# Side-chain replacements in a minibinder for a luciferase domain-containing protein

The target, an Acidobacteriota luciferase domain-containing protein (possibly one domain of it): MKHLKKLEDDVSTWPNISVHPHRFGGREFRFGSAEVGHIHAGGIVDIPFPRSVHDVLLAEGLAEEHRWVPNSGWITFRVRSRSEEDLRHAIWLMRLSYLRYVLKAATDPRKLFEQESEQLNLSPQFKSLLEPFVPRTANHVSTESLPA

The starting 77-residue minibinder: MFPPPDNLSPKSLKKYNKLMKKLAKKLNKLAPKLSKKQLAKAGQKFMQKHFPDLDDPDNQTMDYAFGEYVELFLKRR

Computed backbone of the complex, before any changes:
């Protein structure tokens, strides 16, 4: 499927992302050992989230409950053939999942979070929802120099 | 038949192997007595009991894999 190839090509360029086989011919994206999400034939994209994020995505109609793993952190989204909107939305969902991990590895997680929030055009609700992904710093004073 | 995902920590892999055997035995024992819908619920309860921390990436991976196993189990009946 042409759009799944575009999705894979895009996501595979993200820092620290590796691509692996997923059971039954799928492709899986990992940050280290942690799965960010995977794709199946027919345009099915499955992505794990913390339960709080999963619940808001479903409530806002931005993803579907996974058929086999309901009441979990897993969502499903179908990328219809030739739908550029679906492709962009799948990338957006995958980036949200990726954010959980890249923020933990970031030198300046607060700065990265603000940059990603703007690029992803996050609503105030989503920005607040993802705030816990930003690691707490041990710095108790205003930083007068850039983080190393 | 249903190999573990290759991204599990050694601790999670041990848990996977133990629990997959346990789930397989449970579903086979219940299958003559229960409908497909009841078996699906039994599998779901099993996953909820054993993978409660859904923020843990290994638990998310195992939860998905166990869901796949249950789905395939039900399709073969």
């Amino acid at each position: 499927m042409k759009h799944l190839k575009k999705l894979e090509d895009d996501v595979s360029t993200w820092p620290n992302i590796s691509v692996h086989p997923h059971r039954f011919g799928g492709r899986e994206f990992r940050f280290g050992s942690a799965e960010v999400g995977h794709i199946h034939a027919g345009g099915i994209v499955d992505i794990p989230f913390p339960r709080s994020v999963h619940d808001v995505l479903l409530a806002e109609g931005l993803a579907e409950e996974h058929r086999w793993v309901p009441n979990s952190g897993w969502i499903t989204f179908r990328v219809r053939s030739r739908s550029e909107e679906d492709l962009r939305h799948a990338i957006w969902l995958m980036r949200l999942s990726y954010l959980r991990y890249v923020l933990k590895a970031a030198t300046d997680p607060r700065k990265l979070f603000e940059q990603e929030s703007e690029q992803l055009n996050l609503s105030p609700q989503f920005k607040s929802l993802l705030e816990p992904f930003v690691p707490r710093t041990a710095n108790h004073v205003s930083t007068e120099s850039l983080p190393a | 038949m249903f190999p573990p995902p290759d991204n599990l920590s050694p601790k999670s892999l041990k848990k996977y192997n133990k629990l997959m055997k346990k789930l397989a035995k449970k579903l086979n024992k219940l299958a003559p007595k229960l409908s497909k819908k009841q078996l699906a619920k039994a599998g779901q309860k099993f996953m909820q009991k054993h993978f409660p921390d859904l923020d843990d990436p290994d638990n998310q991976t195992m939860d998905y894999a166990f869901g796949e196993y249950v789905e395939l189990f039900l399709k073969r009946r």

The target site combines strand residues (including H22, R23, R30, H38, H40, D46 and W74), a loop from H66 to G73, and helical R51, R100 and Y101. The binder meets it mainly through its N-terminal loop, its third helix and the loop preceding that helix.

None of these binders has been made or tested; structures and outcomes alike are computed. Each design carries one replacement in the parent, the best design so far.

## Y to P at position 64

Problem: What does Y to P at position 64 do to binding?

Solution: It greatly weakens predicted binding, so the parent stays. Binder Y64, in the third helix, lies against target H22, H38, D46, H66 and W74 and hydrogen-bonds to H38, H40, D46 and H66. With proline, the binder cannot be placed reliably. Losing the aromatic ring and a backbone hydrogen-bond donor probably harms both interface and helix.

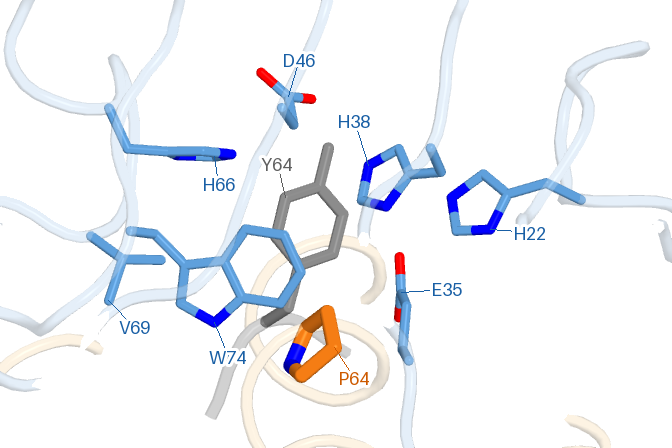
Y to P at binder position 64 near target H38, D46, H66 and W74, with the old side chain gray, the new one orange and target residues blue. In every panel, a dashed line is a polar contact in that particular model; the discussion ignores those that don't recur across predictions.

## L to T at position 54

Problem: Does L to T at position 54 undermine what the parent does well?

Solution: No, it builds on it with a large predicted gain, and this design becomes the parent. In the loop before the third helix, binder L54 touches target S72, whereas T54 rests against target R51. A smaller, polar side chain may suit this polar edge better.

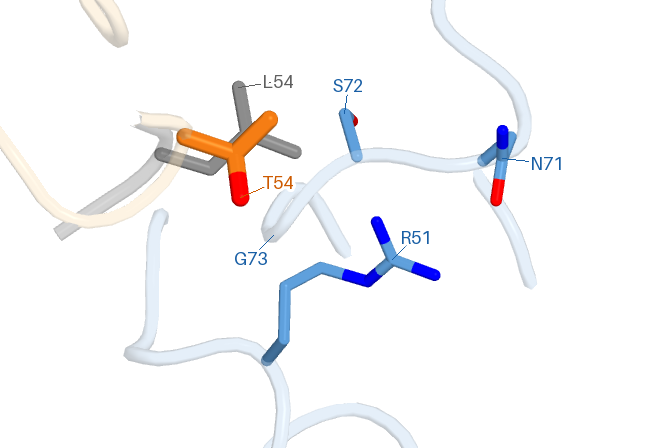
L to T at binder position 54, with target R51 and S72.

## D to W at position 55

Problem: How would D to W at position 55 change engagement with the target?

Solution: Modelled engagement falls sharply, and the parent stands. Binder loop residue D55 contacts target P50, hydrogen-bonds to the R51 backbone and uses its own backbone to bond with R100. Tryptophan leaves no dependable binding arrangement, perhaps because its bulk cannot fit this close polar approach.

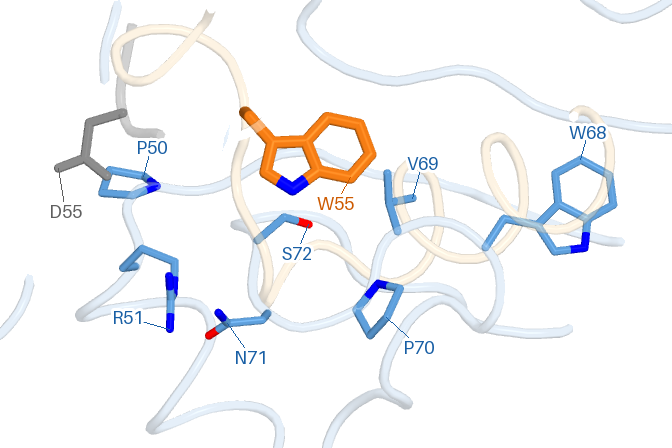
D to W at binder position 55, overlaid on the parent's pose, with target P50, R51 and S72.

## G to D at position 67

Problem: Is binding enhanced by G to D at position 67?

Solution: No, predicted binding is greatly diminished, and the replacement is dropped. Binder G67, in the third helix, only grazes target W68 and V69. Aspartate finds no lasting partner, the binder shifts, and its T54 loses target R51. Glycine probably leaves room for a close fit that a charged side chain prevents.

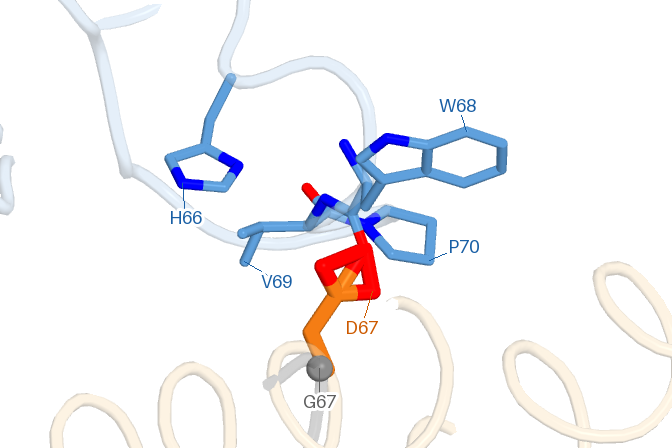
G to D at binder position 67, with target W68 and V69.

## N to L at position 7

Problem: What does N to L at position 7 do to binding?

Solution: It weakens computed binding severely, so asparagine stays. Binder N7, in the N-terminal loop, touches target R30 and S33 and hydrogen-bonds to the S33 backbone. Leucine keeps only R30, and binder Y64 loses its bond to target H66. The amide, which leucine lacks, seems to secure this loop.

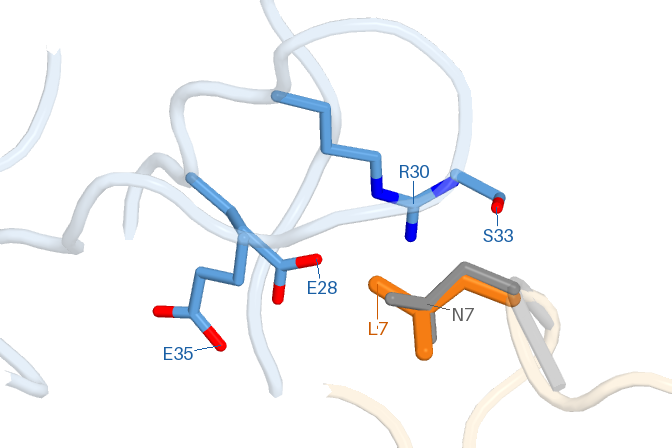
N to L at binder position 7, with target R30 and S33.

## P to K at position 3

Problem: Does P to K at position 3 undermine the parent's hold?

Solution: Yes, predicted binding is weaker, and the parent remains. Either residue in this binder loop makes a backbone hydrogen bond to target R23, so the contacts do not explain the decline. Proline's stiffness may help, or lysine's charge may be unwelcome beside arginine.

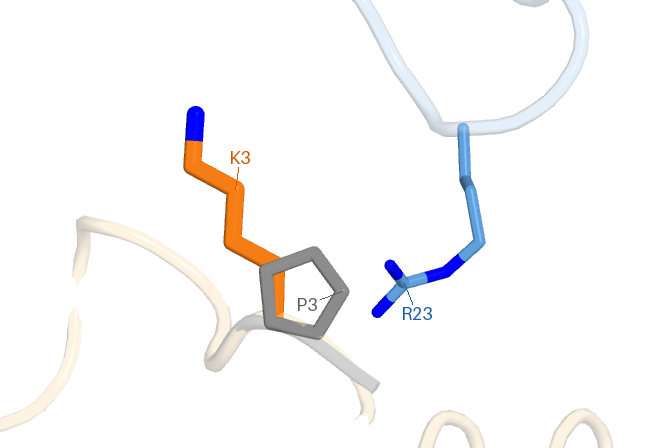
P to K at binder position 3, with target R23.

## T to V at position 61

Problem: How would T to V at position 61 change engagement?

Solution: Predicted engagement drops steeply, so threonine stays. Binder T61, in the third helix, merely brushes target E35, yet the valine design has no trustworthy placement. So faint a contact explains little, though swapping a hydroxyl for a methyl could be costly near a carboxylate.

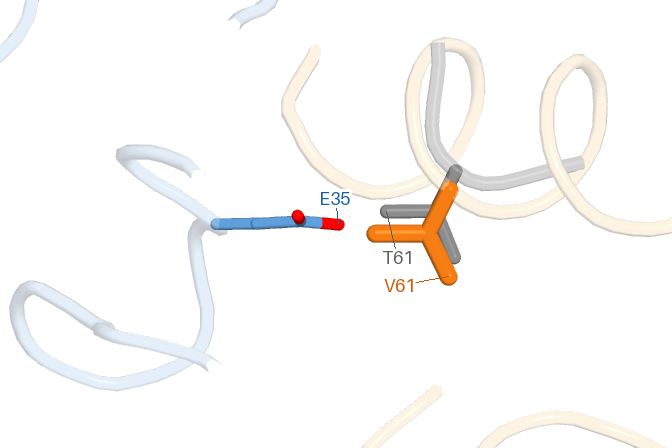
T to V at binder position 61, overlaid on the parent's pose, with target E35.

## E to Y at position 68

Problem: Is binding enhanced by E to Y at position 68?

Solution: No, modelled binding is diminished, and the parent is kept. Binder E68, in the third helix, forms a salt bridge with target R23 and touches target W68. Tyrosine contacts target R23, F24 and W68 but has no charge to pair. Binder T54 also loses target R51, and binder Y64 its bond to target H66. Aromatic contact apparently cannot make up for these losses.

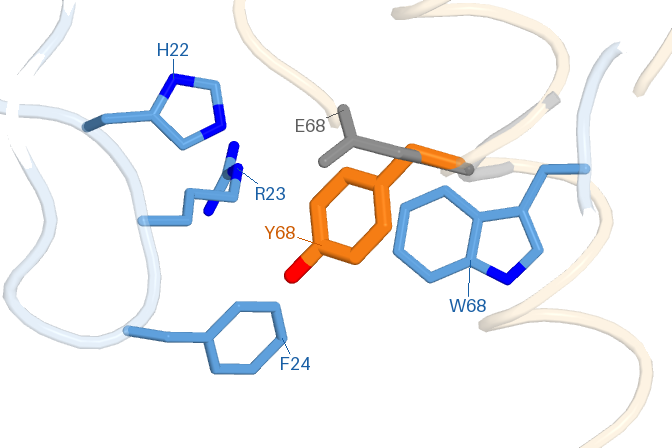
E to Y at binder position 68, with target R23, F24 and W68.

## N to E at position 7

Problem: What does N to E at position 7 do to binding?

Solution: Predicted binding is much weaker, and the parent stands. Glutamate gains a salt bridge with target R30, and binder E68 picks up target F24. However, the new charge sits near acidic target E28 and E35, and the S33 backbone bond disappears. Repulsion may contribute, but losing S33 is the feature shared with leucine.

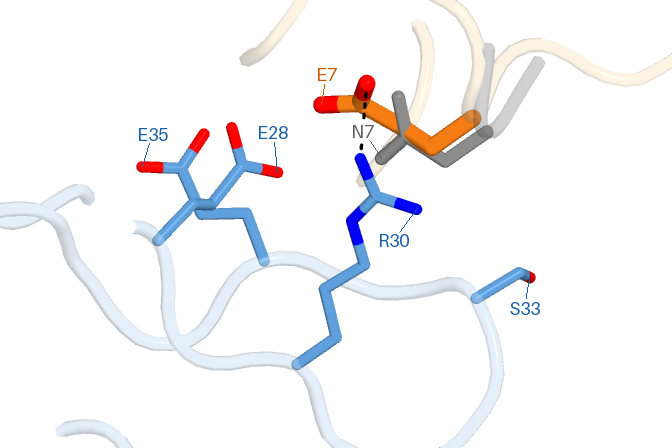
N to E at binder position 7, with target E28, R30, S33 and E35.

## Y to H at position 64

Problem: Does Y to H at position 64 undermine what the parent does well?

Solution: No, it keeps pace in predicted binding, without displacing the parent. Histidine still hydrogen-bonds to target H38 and H66 and touches W74, while giving up H22, H40 and D46. Binder E68 gains contact with target R23 and F24. Taken with proline, this suggests that a polar aromatic ring matters more than tyrosine's full reach.

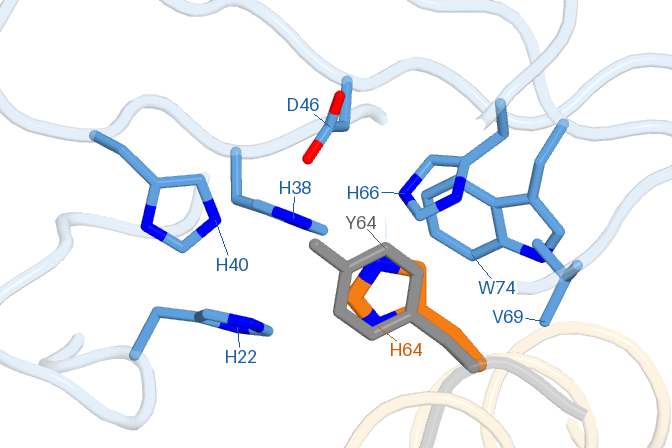
Y to H at binder position 64, with target H38, H40, D46, H66 and W74.

## F to W at position 2

Problem: How would F to W at position 2 change engagement?

Solution: It leaves computed engagement about the same, so phenylalanine stays. Near the binder's N-terminus, F2 leans on target R23, and tryptophan reaches F24 as well. Either ring can lie along an arginine, and the extra surface appears to add little.

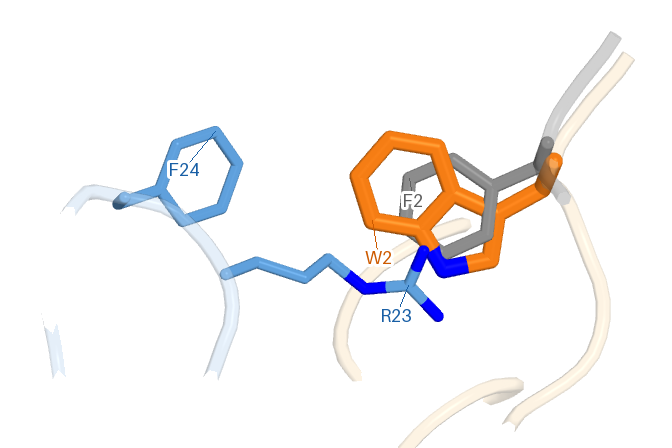
F to W at binder position 2, with target R23 and F24.

## E to D at position 68

Problem: Is binding enhanced by E to D at position 68?

Solution: No, predicted binding is strongly diminished, and glutamate stays. Aspartate retains the salt bridge with target R23 but trades target W68 for F24, while binder L74 picks up W68. Charge alone is evidently insufficient. With the tyrosine result, this suggests that glutamate's length and charge both count; aspartate is also less suited to a helix.

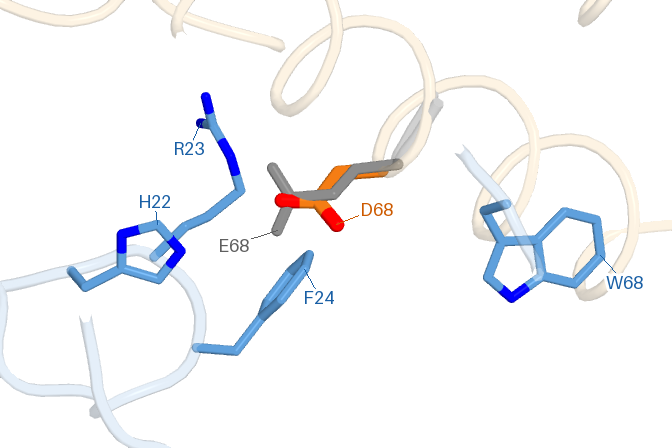
E to D at binder position 68, with target R23, F24 and W68.

## Q to G at position 60

Problem: What does Q to G at position 60 do to binding?

Solution: It greatly weakens modelled binding, and the parent remains. Binder Q60, early in the third helix, touches target P48 and hydrogen-bonds to R100 and the F49 backbone. Glycine keeps only the bond from its own backbone to target W74. Binder T54 loses target R51, while binder D53 engages P50 and R51. This rearrangement apparently cannot replace the amide, and glycine may also loosen the helix.

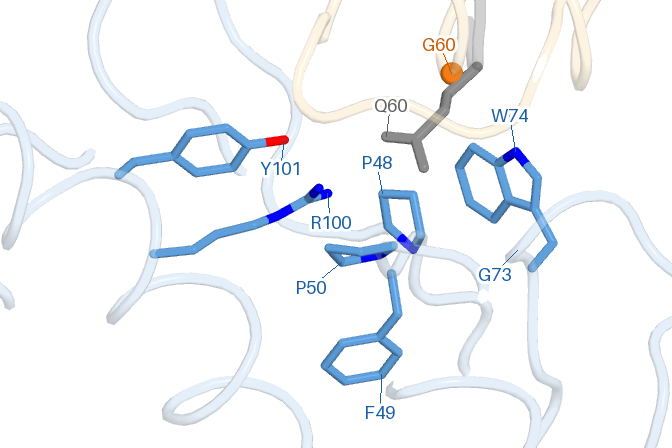
Q to G at binder position 60, with target P48, F49, W74 and R100.

## E to L at position 71

Problem: Does E to L at position 71 undermine the parent's hold?

Solution: No, predicted binding keeps pace, and the parent is retained. Late in the binder's third helix, both side chains rest on target W68, suggesting that charge is dispensable here. Binder E68 gains contact with target R23, while binder P57 loses target A34.

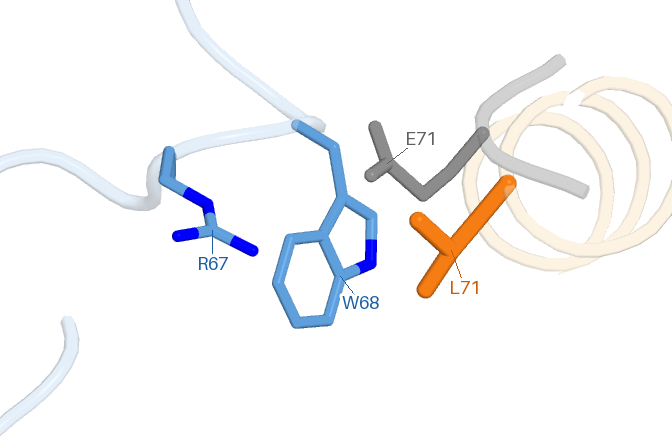
E to L at binder position 71, with target R67 and W68.

## E to M at position 71

Problem: How would E to M at position 71 change engagement?

Solution: Expected engagement is essentially unchanged, so the parent stays. Methionine also lies against target W68, and binder Y64 adds contact with target V69. As with leucine, a more hydrophobic partner for the tryptophan seems to bring no advantage.

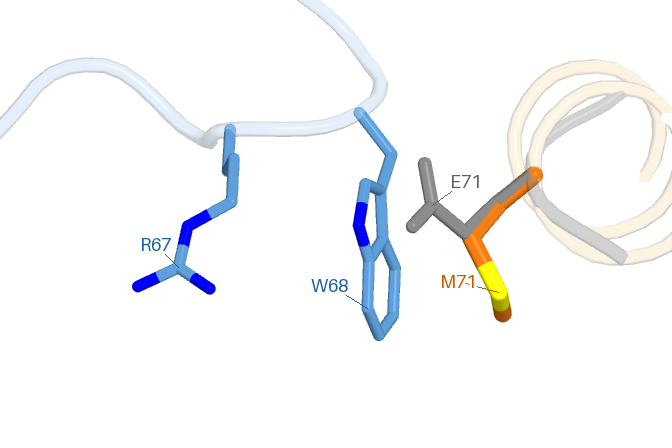
E to M at binder position 71, with target R67 and W68.

## D to A at position 63

Problem: Is binding enhanced by D to A at position 63?

Solution: Yes, predicted binding is enhanced, and this design becomes the parent. Binder D63, in the third helix, skims target V69, S72 and W74; alanine skims just V69 and S72. The gains appear elsewhere: binder Q48 and Q60 hydrogen-bond to the backbones of target P70 and S72, respectively, and binder Y64 reaches target V69. Removing a poorly partnered charge may let the surfaces settle together, and alanine favors helices.

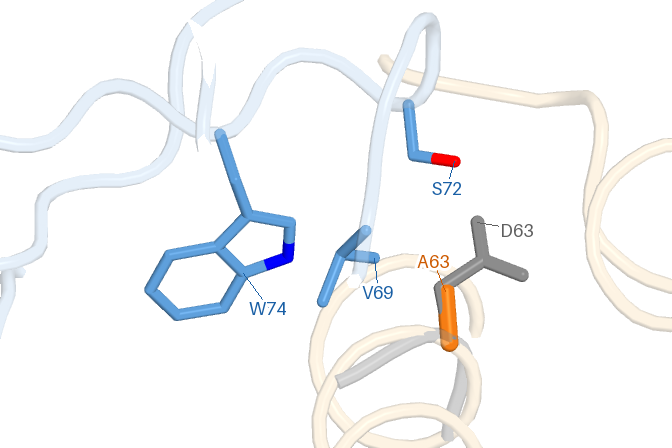
D to A at binder position 63, with target V69, S72 and W74.

## E to D at position 71

Problem: What does E to D at position 71 do to binding?

Solution: Nothing notable; predicted binding holds steady, and the parent stays. Both acids touch and hydrogen-bond to target W68. Binder E68 gains contact with that tryptophan as binder V70 and L74 lose it, and binder Y64 loses target V69. Position 71 again appears tolerant.

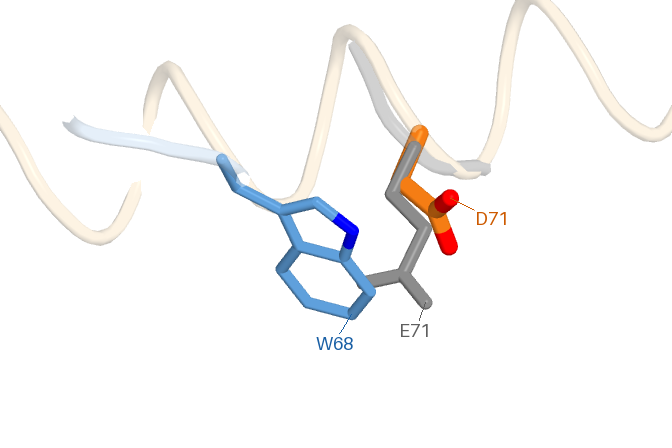
E to D at binder position 71, with target W68.

## What the target wants from a binder

The best design combines L to T at position 54 with D to A at position 63: MFPPPDNLSPKSLKKYNKLMKKLAKKLNKLAPKLSKKQLAKAGQKFMQKHFPDTDDPDNQTMAYAFGEYVELFLKRR

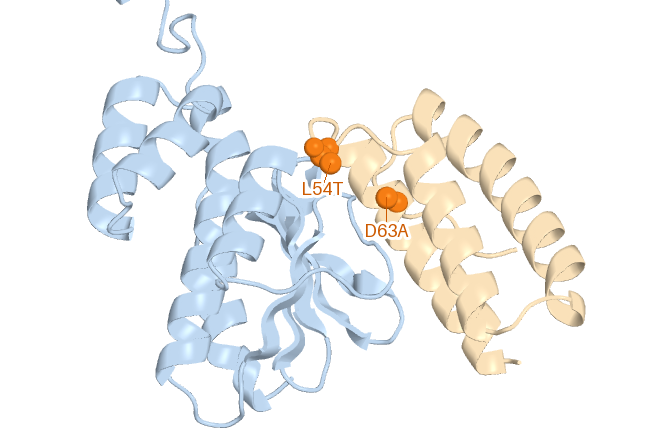
The final complex, with the target pale blue, the binder pale orange and side chains that differ from the start as orange spheres.

Its interface is confidently modelled, and its predicted binding is far better than the starting design's.

The predictions favor a third helix carried by glutamine at 60, reaching target F49 and R100; a polar aromatic at 64, tyrosine or histidine, among target H38, H66 and W74; and glutamate at 68, paired with target R23. Around these, they favor threonine at 61, alanine at 63 and glycine at 67.

In the binder's loops, they favor an aromatic at 2 and proline at 3 beside target R23, asparagine at 7 for the target S33 backbone, threonine at 54 against target R51, and aspartate over tryptophan at 55. Position 71 accepts acidic or hydrophobic side chains against target W68.

The predictions argue against proline at 64, glycine at 60, aspartate at 63 or 67, and shortening or neutralizing the acid at 68. They also warn against trading the S33 backbone bond for a salt bridge, and against assuming that a residue with faint contacts is free to change.